# A nanobody against a carrier domain-containing protein

The starting design is a 112-residue nanobody that sits against a mostly helical surface of a carrier domain-containing protein from Alkalilimnicola ehrlichii. Structures and outcomes here are all computed, and none is measured. Numbering is sequential along each chain, not by an antibody scheme.

Target, possibly one domain of the protein: MYVAPRNPTEERIAALWQELLNVEKVGVYDNFFQVGGNSLIASRLLYRIHDVFEVELPLSQLFEATTVAAIAEMVEEQILREVDALSEHEAEALVD

Starting design: EVQLVESGGGLVQAGGSLRLSCVASGIDISRSKTAWYRQPPGNERDWVATIFFSVTKYADSVKGRFTVSRDNAKNTLYLQMNSLEPEDTATYYCWDSTNKIWGQGTLVTVSS

Computed backbone of the complex, before any changes:
């Protein structure tokens, strides 16, 4: 069953899948490996996620969380941890 | 050229509300890690709130009173400030961490 992206993080991740898998439509519960994904494309996806969201996800986590929805949740959790750390650091850097 | 322009500052009585706007040009704000900072008179610039994709975070001093949001169609970042207190008096700046650029600031004065 198709479920469209529900938030900006899911929208961007679904767009990355569309590009990398050359498909027109990605539901947030579609399984990456069942819709044409493989380990090479998975590595490219993680590189693109790092480029877009400024986060690093290990490849092993993608094999455990294989849907746009699950990946988005992991990305958002990582963004939150990094925003906590960077906000304090950025404030110090910008005072000068 | 990347440019951020704040507006909406002014004089407001304690307990009041104000909404600040930050209009961006030269970047796509929907894809940027952006933030609001404030600089009280004679003090250092303090972090207020950050938004990046679906994630928002707030300084403890404003949590529950301030809301950061954006309108992607207008390429604009907002800060809704409610229950304002005199200690909220500051020049408010928007900041884009991707391009390392500040806006020029908008002054908010909260009178008691």
């Amino acid at each position: 069953m198709y479920v469209a992206p529900r938030n900006p993080t899911e929208e961007r991740i679904a767009a990355l899948w569309q590009e990398l898998l050359n498909v027109e439509k990605v539901g947030v519960y579609d399984n990456f490996f069942q819709v044409g994904g493989n380990s090479l494309i998975a590595s490219r996806l993680l590189y693109r996620i790092h480029d877009v969201f400024e986060v690093e996800l290990p490849l092993s986590q993608l094999f455990e969380a294989t849907t746009v929805a699950a990946i988005a949740e992991m990305v958002e959790e990582q963004i939150l941890r990094e925003v906590d750390a960077l906000s304090e650091h950025e404030a110090e850097a910008l005072v000068d | 050229e990347v440019q951020l322009v704040e507006s909406g500052g002014g004089l407001v009585q304690a307990g009041g509300s104000l909404r600040l706007s930050c209009v961006a040009s030269g970047i796509d704000i929907s894809r940027s890690k952006t933030a609001w900072y404030r600089q009280p008179p004679g003090n250092e610039r303090d972090w207020v709130a950050t938004i990046f994709f679906s994630v928002t975070k707030y300084a403890d001093s404003v949590k529950g009173r301030f809301t950061v949001s954006r309108d992607n169609a207008k390429n604009t970042l907002y800060l809704q400030m409610n229950s304002l207190e005199p200690e909220d008096t500051a020049t408010y700046y928007c900041w884009d961490s991707t391009n390392k650029i500040w806006g020029q600031g908008t002054l908010v004065t909260v009178s008691s």

In the binder's CDR2, F52 rests against target F53 and I79, and F53 against target P8, R12, V52 and F53. Binder S54 hydrogen-bonds to target T9 and E76, while T50, V55 and K57 follow the target helix from E76 to D84. In CDR1, K33 pairs with target E54, and R31 lies near target R12. Binder Y37, W47, W95 and W102 cover the target's S87 to L94 stretch.

## 1. Position 98

Imagine a candidate differing from the starting design only by T to S at position 98. How would its affinity compare?

Result: Predicted affinity is roughly unchanged. Either CDR3 residue only grazes target E54, so threonine's methyl group seems to add little. The starting design remains the current lead.

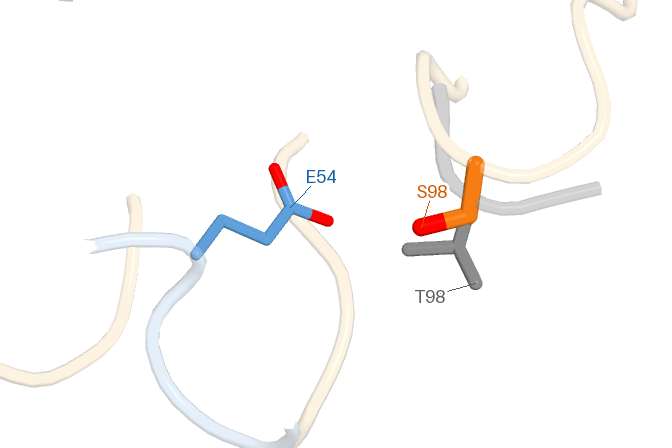
T to S at position 98 near target E54, with the old side chain gray, the new one orange and target residues blue. The close-ups each come from a single predicted structure, whose polar contacts are dashed; the discussion ignores those that don't recur across predictions.

## 2. Positions 54, 55 and 57

What do S to D at position 54, V to I at 55 and K to S at 57 do to binding?

Result: They weaken predicted binding and are dropped. The candidate has no reliable modelled placement. Aspartate may be repelled by target E76, and serine cannot replace lysine's salt bridge to target D84, but no swap is isolated.

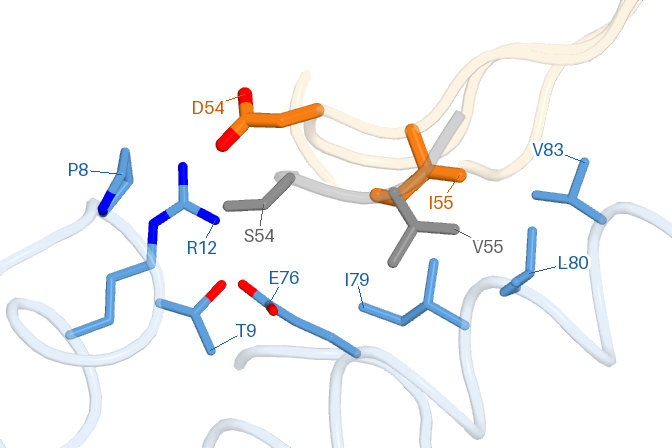
S to D at position 54 and V to I at 55, near target T9, E76, I79 and L80.

## 3. Positions 33 and 97

Do K to F at position 33 and S to K at 97 compromise binding?

Result: They don't; they are predicted to strengthen it, and this candidate becomes the current lead. Binder position 33 trades its salt bridge with target E54 for hydrophobic contact with target V83 and L86. In CDR3, where S97 only brushed target E90, K97 takes over the bridge to E54.

Binder T98 also gains a hydrogen bond to target E54 and W95 meets target L86, though binder D46 now nears the like-charged target E90. The swaps seem complementary, covering a nonpolar patch while preserving a charge pair.

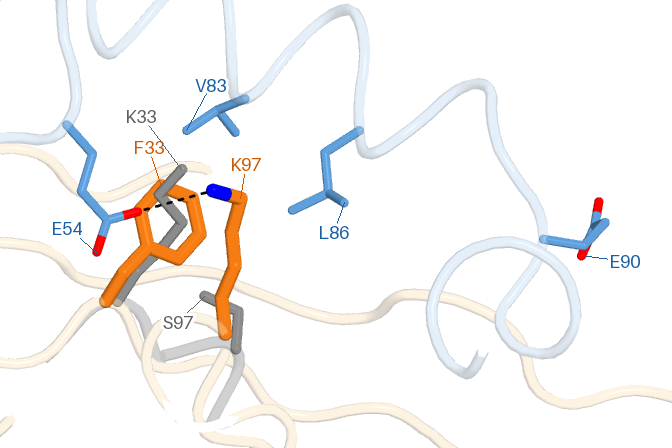
K to F at position 33 and S to K at 97, with target E54, V83, L86 and E90.

## 4. Position 34

With T to L at position 34, is binding tightened or loosened?

Result: Seemingly neither, in the prediction. This CDR1 position makes no lasting target contact with either side chain, and the current lead stands.

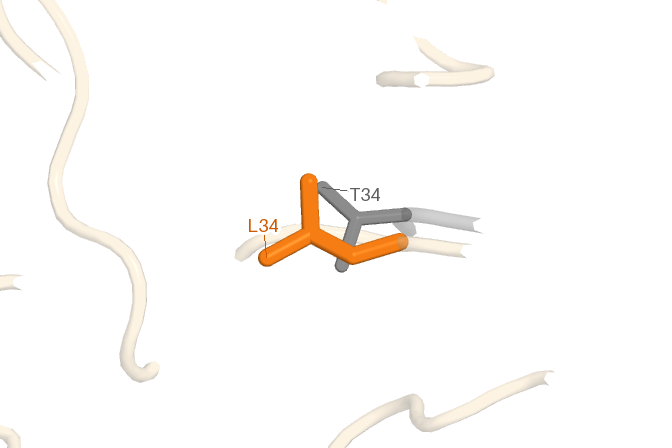
T to L at position 34, with no target residue close enough to draw.

## 5. Positions 53, 54 and 95

Is binding impaired by F to V at position 53, S to R at 54 and W to I at 95?

Result: Yes, predicted binding is severely impaired, so the current lead stays. No dependable complex emerges. The smaller side chains may lose binder F53's fit around target P8 and V52 and W95's contact with target L86, while arginine probably crowds serine's site by target T9.

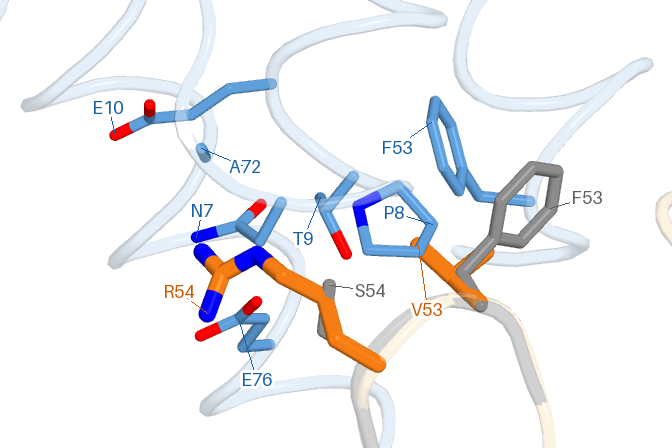
S to R at position 54 and F to V at 53, overlaid on the earlier pose near target N7, P8, T9, F53 and E76.

## 6. Positions 50, 52 and 54

Imagine the current lead with T to K at position 50, F to Y at 52 and S to T at 54. How would its affinity compare?

Result: Predicted affinity is far lower, and the swaps are discarded. With the placement uncertain, the causes are conjecture. Lysine would put charge against target V83, tyrosine a hydroxyl near target F53 and I79, and threonine a methyl group among serine's hydrogen-bonding partners.

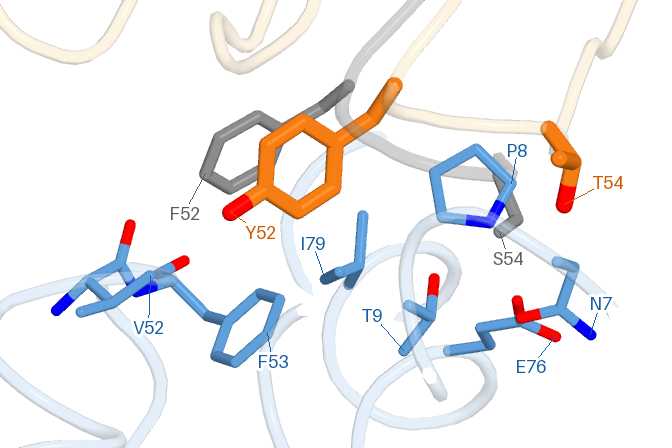
S to T at position 54 and F to Y at 52, near target T9, F53, E76 and I79.

## 7. Position 58

What does Y to E at position 58 do to binding?

Result: It strengthens predicted binding and joins the current lead. Neither residue steadily touches the target, so direct contacts don't explain the gain. Binder D46 no longer lies close to target E90, which may indirectly ease repulsion.

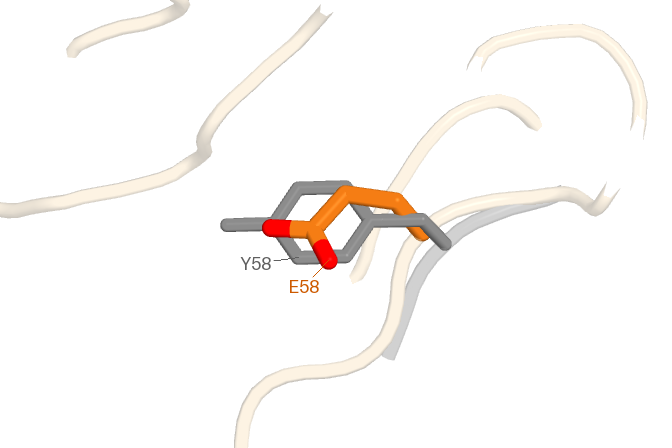
Y to E at position 58, with no target residue near enough to show.

## 8. Positions 52, 53 and 57

Do F to L at position 52, F to H at 53 and K to N at 57 compromise binding?

Result: Yes, computed binding is badly compromised, and the current lead is kept. The candidate finds no convincing position on the target. It plausibly misses the phenyl rings that lie against target F53, and neutral asparagine cannot form a salt bridge with target D84.

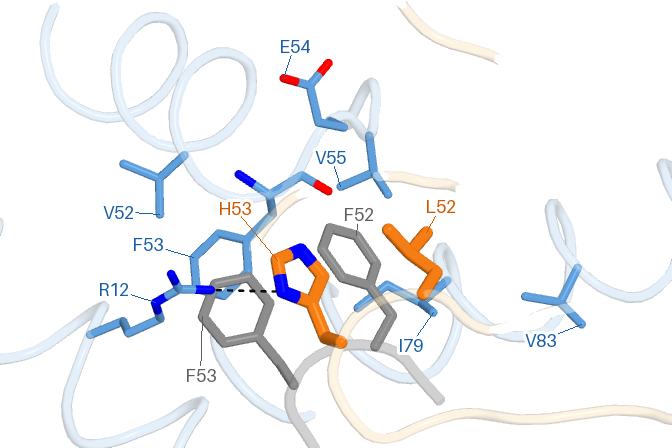
F to H at position 53 and F to L at 52, near target R12, V52, F53 and I79.

## 9. Positions 52, 53 and 57

With F to L at positions 52 and 53 and K to R at 57, is binding tightened or loosened?

Result: Greatly loosened, by the look of the prediction, so none is retained. Again the placement is unresolved. These swaps preserve hydrophobicity and positive charge, suggesting that shape matters too: leucine may not match a flat ring against target F53. Arginine could share the blame.

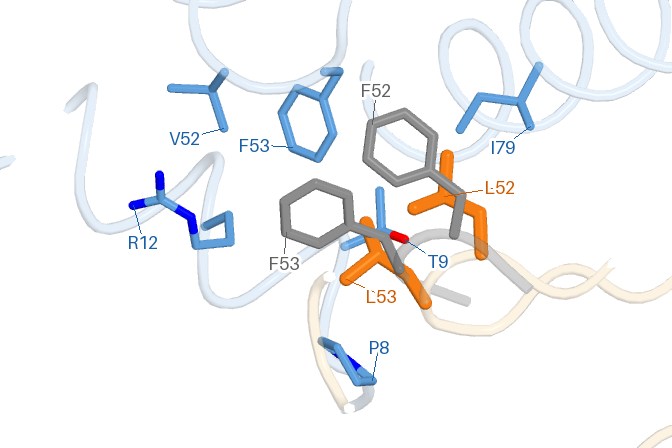
F to L at positions 52 and 53, near target P8, R12, V52, F53 and I79.

## 10. Position 54

Is binding impaired by S to N at position 54?

Result: Yes, predicted binding falls sharply, and serine stays. Asparagine still hydrogen-bonds to target T9 and E76 and now touches P8, but loses the hydrogen bond to target N7 and the backbone-mediated bonds with T9. Binder W47 and W95 also lose contact with target V83 and L86, respectively. The larger side chain probably nudges the whole interface out of place.

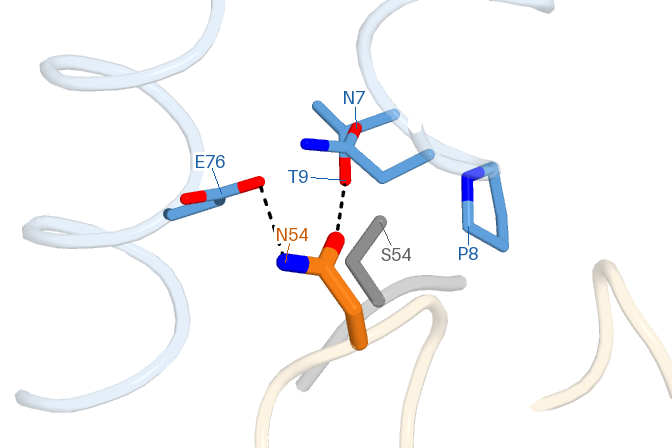
S to N at position 54, with target N7, P8, T9 and E76.

## 11. Positions 53 and 54

Imagine the current lead with only F to L at position 53 and S to F at 54. How would its affinity compare?

Result: Expected affinity is far lower, and the candidate is set aside without a trustworthy bound structure. Phenylalanine cannot supply serine's side-chain hydrogen bonds and is likely too bulky beside target T9 and E76. Losing the ring at binder position 53 may add to the cost.

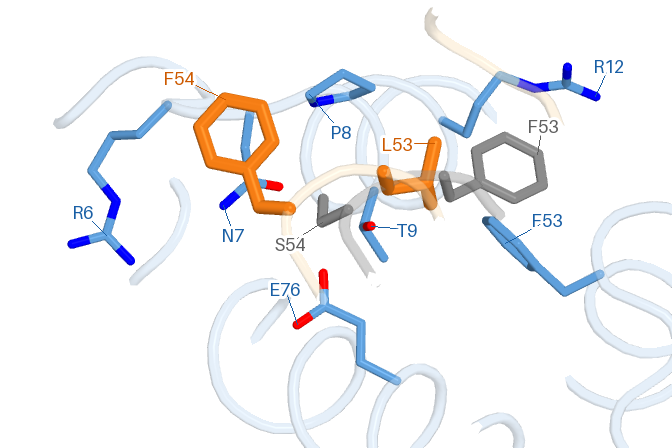
S to F at position 54 and F to L at 53, near target N7, P8, T9, F53 and E76.

## 12. Position 53

What does F to Y at position 53 do to binding?

Result: It strengthens modelled binding and is carried forward. Tyrosine keeps the contacts with target P8, R12, V52 and F53 and adds T9. A hydroxyl-bearing ring may suit this partly polar patch. Elsewhere, binder K97 gains a salt bridge to target E82, which could also contribute.

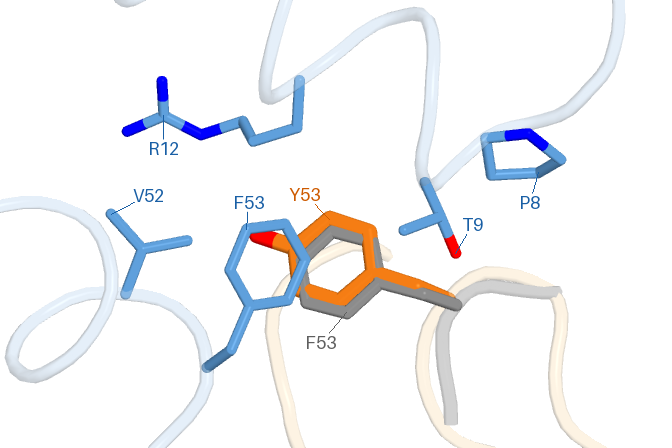
F to Y at position 53, with target P8, T9, R12, V52 and F53.

## 13. Positions 29, 34 and 98

Do I to V at position 29, T to L at 34 and T to S at 98 compromise binding?

Result: They don't; predicted binding improves, and all three enter the current lead. Binder positions 29 and 34 have no stable target contact before or after, and S98 keeps threonine's hydrogen bond to target E54, so contacts leave the gain unexplained. The swaps at 34 and 98 are each neutral in earlier backgrounds, but that does not prove V29 responsible.

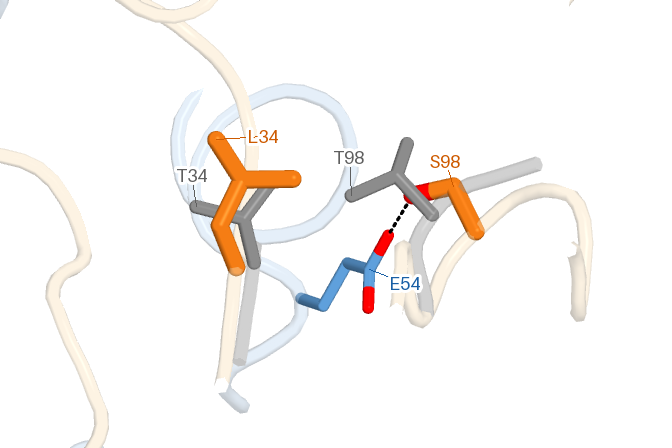
T to S at position 98 and T to L at 34, with target E54.

## 14. Positions 28, 30 and 31

With D to S at position 28, S to E at 30 and R to D at 31, is binding tightened or loosened?

Result: Seemingly neither, as computed, and the current lead is unchanged. Binder R31's positive charge beside target R12 disappears, but none of the new residues engages the target. That apparent repulsion probably costs little.

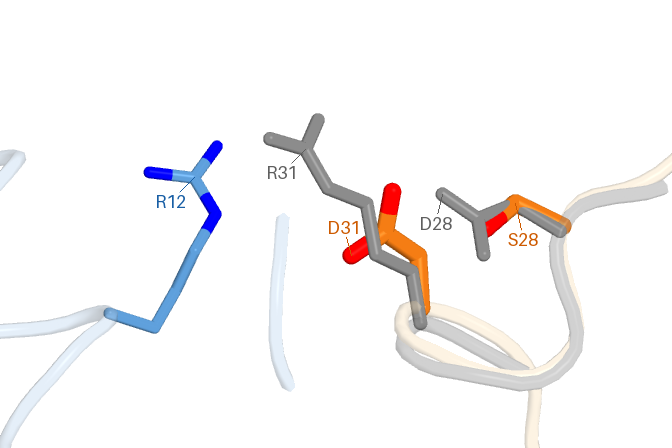
R to D at position 31 and D to S at 28, with target R12.

## 15. Positions 31 and 53

Is binding impaired by R to D at position 31 and Y to F at 53?

Result: No, predicted binding is preserved, though the current lead keeps R31 and Y53. Aspartate forms no steady pair with target R12, and phenylalanine touches the same target residues as tyrosine, including T9. The hydroxyl's benefit may depend on context, or the two swaps may offset each other.

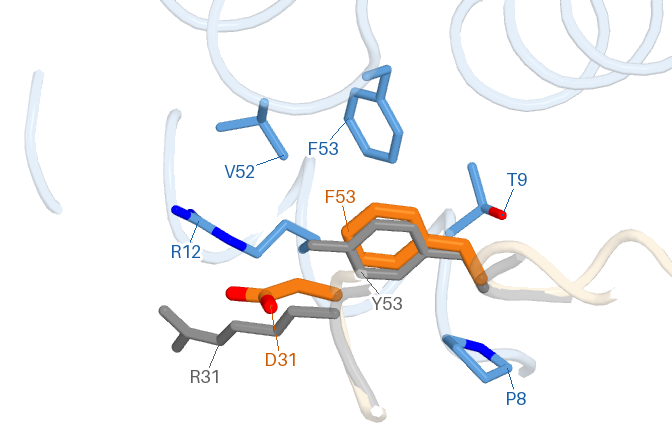
Y to F at position 53 and R to D at 31, with target P8, T9, R12, V52 and F53.

## 16. Position 56

Imagine the current lead with just T to K at position 56. How would its affinity compare?

Result: Predicted affinity is comparable, and the swap is not adopted. Although the neighboring V55 and K57 touch the target, neither threonine nor lysine here does so consistently.

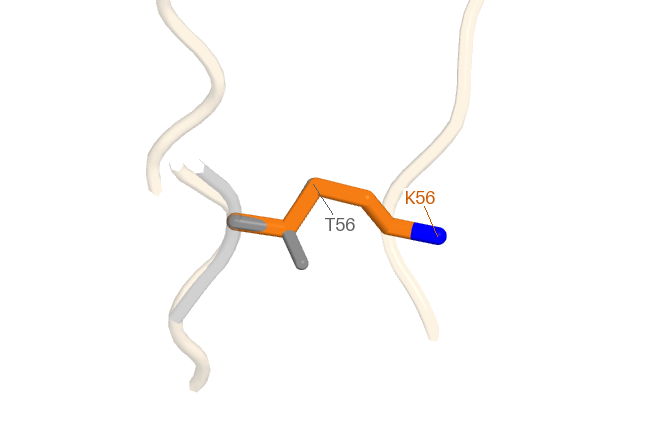
T to K at position 56, with no target residue within drawing range.

## 17. Positions 52, 53 and 57

What do F to I at position 52, Y to L at 53 and K to Y at 57 do to binding?

Result: They greatly weaken predicted binding and are rejected. No clear binding arrangement emerges. Likely costs are the loss of the rings against target F53 and of lysine's salt bridge to target D84, though their shares cannot be separated.

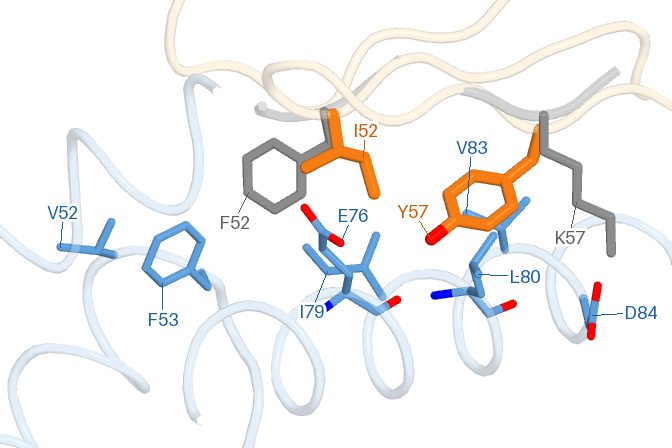
K to Y at position 57 and F to I at 52, overlaid on the earlier pose near target F53, I79, L80, V83 and D84.

## 18. Positions 53 and 98

Do Y to W at position 53 and S to A at 98 compromise binding?

Result: Yes, predicted binding is compromised, and the current lead holds. Tryptophan keeps most of tyrosine's contacts but loses target T9, alanine gives up the hydrogen bond to target E54, and binder K97 fits less closely against target E82. Either the larger ring or the missing serine hydroxyl could be responsible.

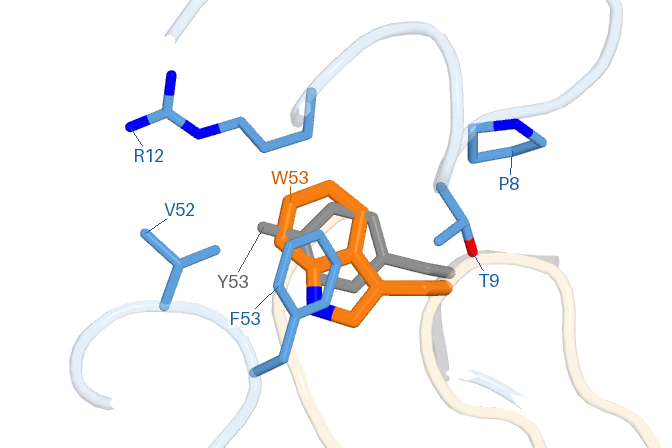
Y to W at position 53, with target P8, T9, R12, V52 and F53.

## What this target wants

The best design overall is candidate 13, with a confidently modelled interface and far better predicted binding than the start. It carries V29, F33, L34, Y53, E58, K97 and S98.

Final design: EVQLVESGGGLVQAGGSLRLSCVASGIDVSRSFLAWYRQPPGNERDWVATIFYSVTKEADSVKGRFTVSRDNAKNTLYLQMNSLEPEDTATYYCWDKSNKIWGQGTLVTVSS

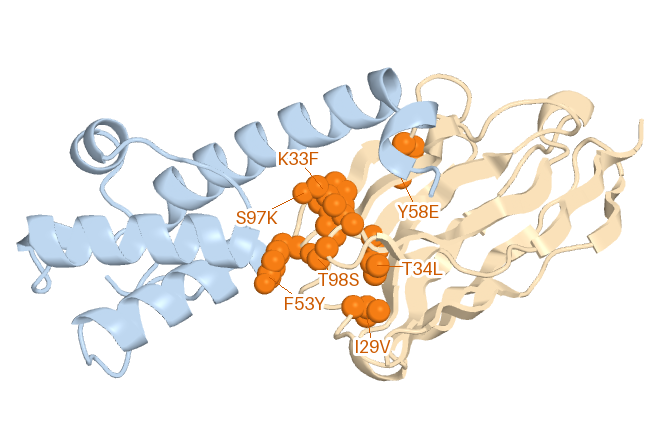
The final complex, with the target pale blue, the binder pale orange and side chains that differ from the start as orange spheres.

The predictions favor a CDR2 with aromatic rings against the target's F53 patch: phenylalanine at binder position 52, and tyrosine or phenylalanine at 53. Next to them, they favor a small serine at 54, hydrogen-bonded to target T9 and E76. Binder T50 and V55 lie along the adjoining target helix, where K57 pairs with target D84.

Beyond CDR2, they favor phenylalanine at 33 over target V83 and L86, combined with lysine at 97 reaching target E54 and E82. A hydroxyl at binder position 98 also bonds to target E54, while binder W47, W95 and W102 cover the target from V83 to L94.

The clearest swap to avoid is S to N at position 54, which alone sharply lowers predicted binding. Every other candidate that replaces this serine also fares worse, as do those replacing F52 or K57 or putting an aliphatic residue at 53, though these swaps always come in combination.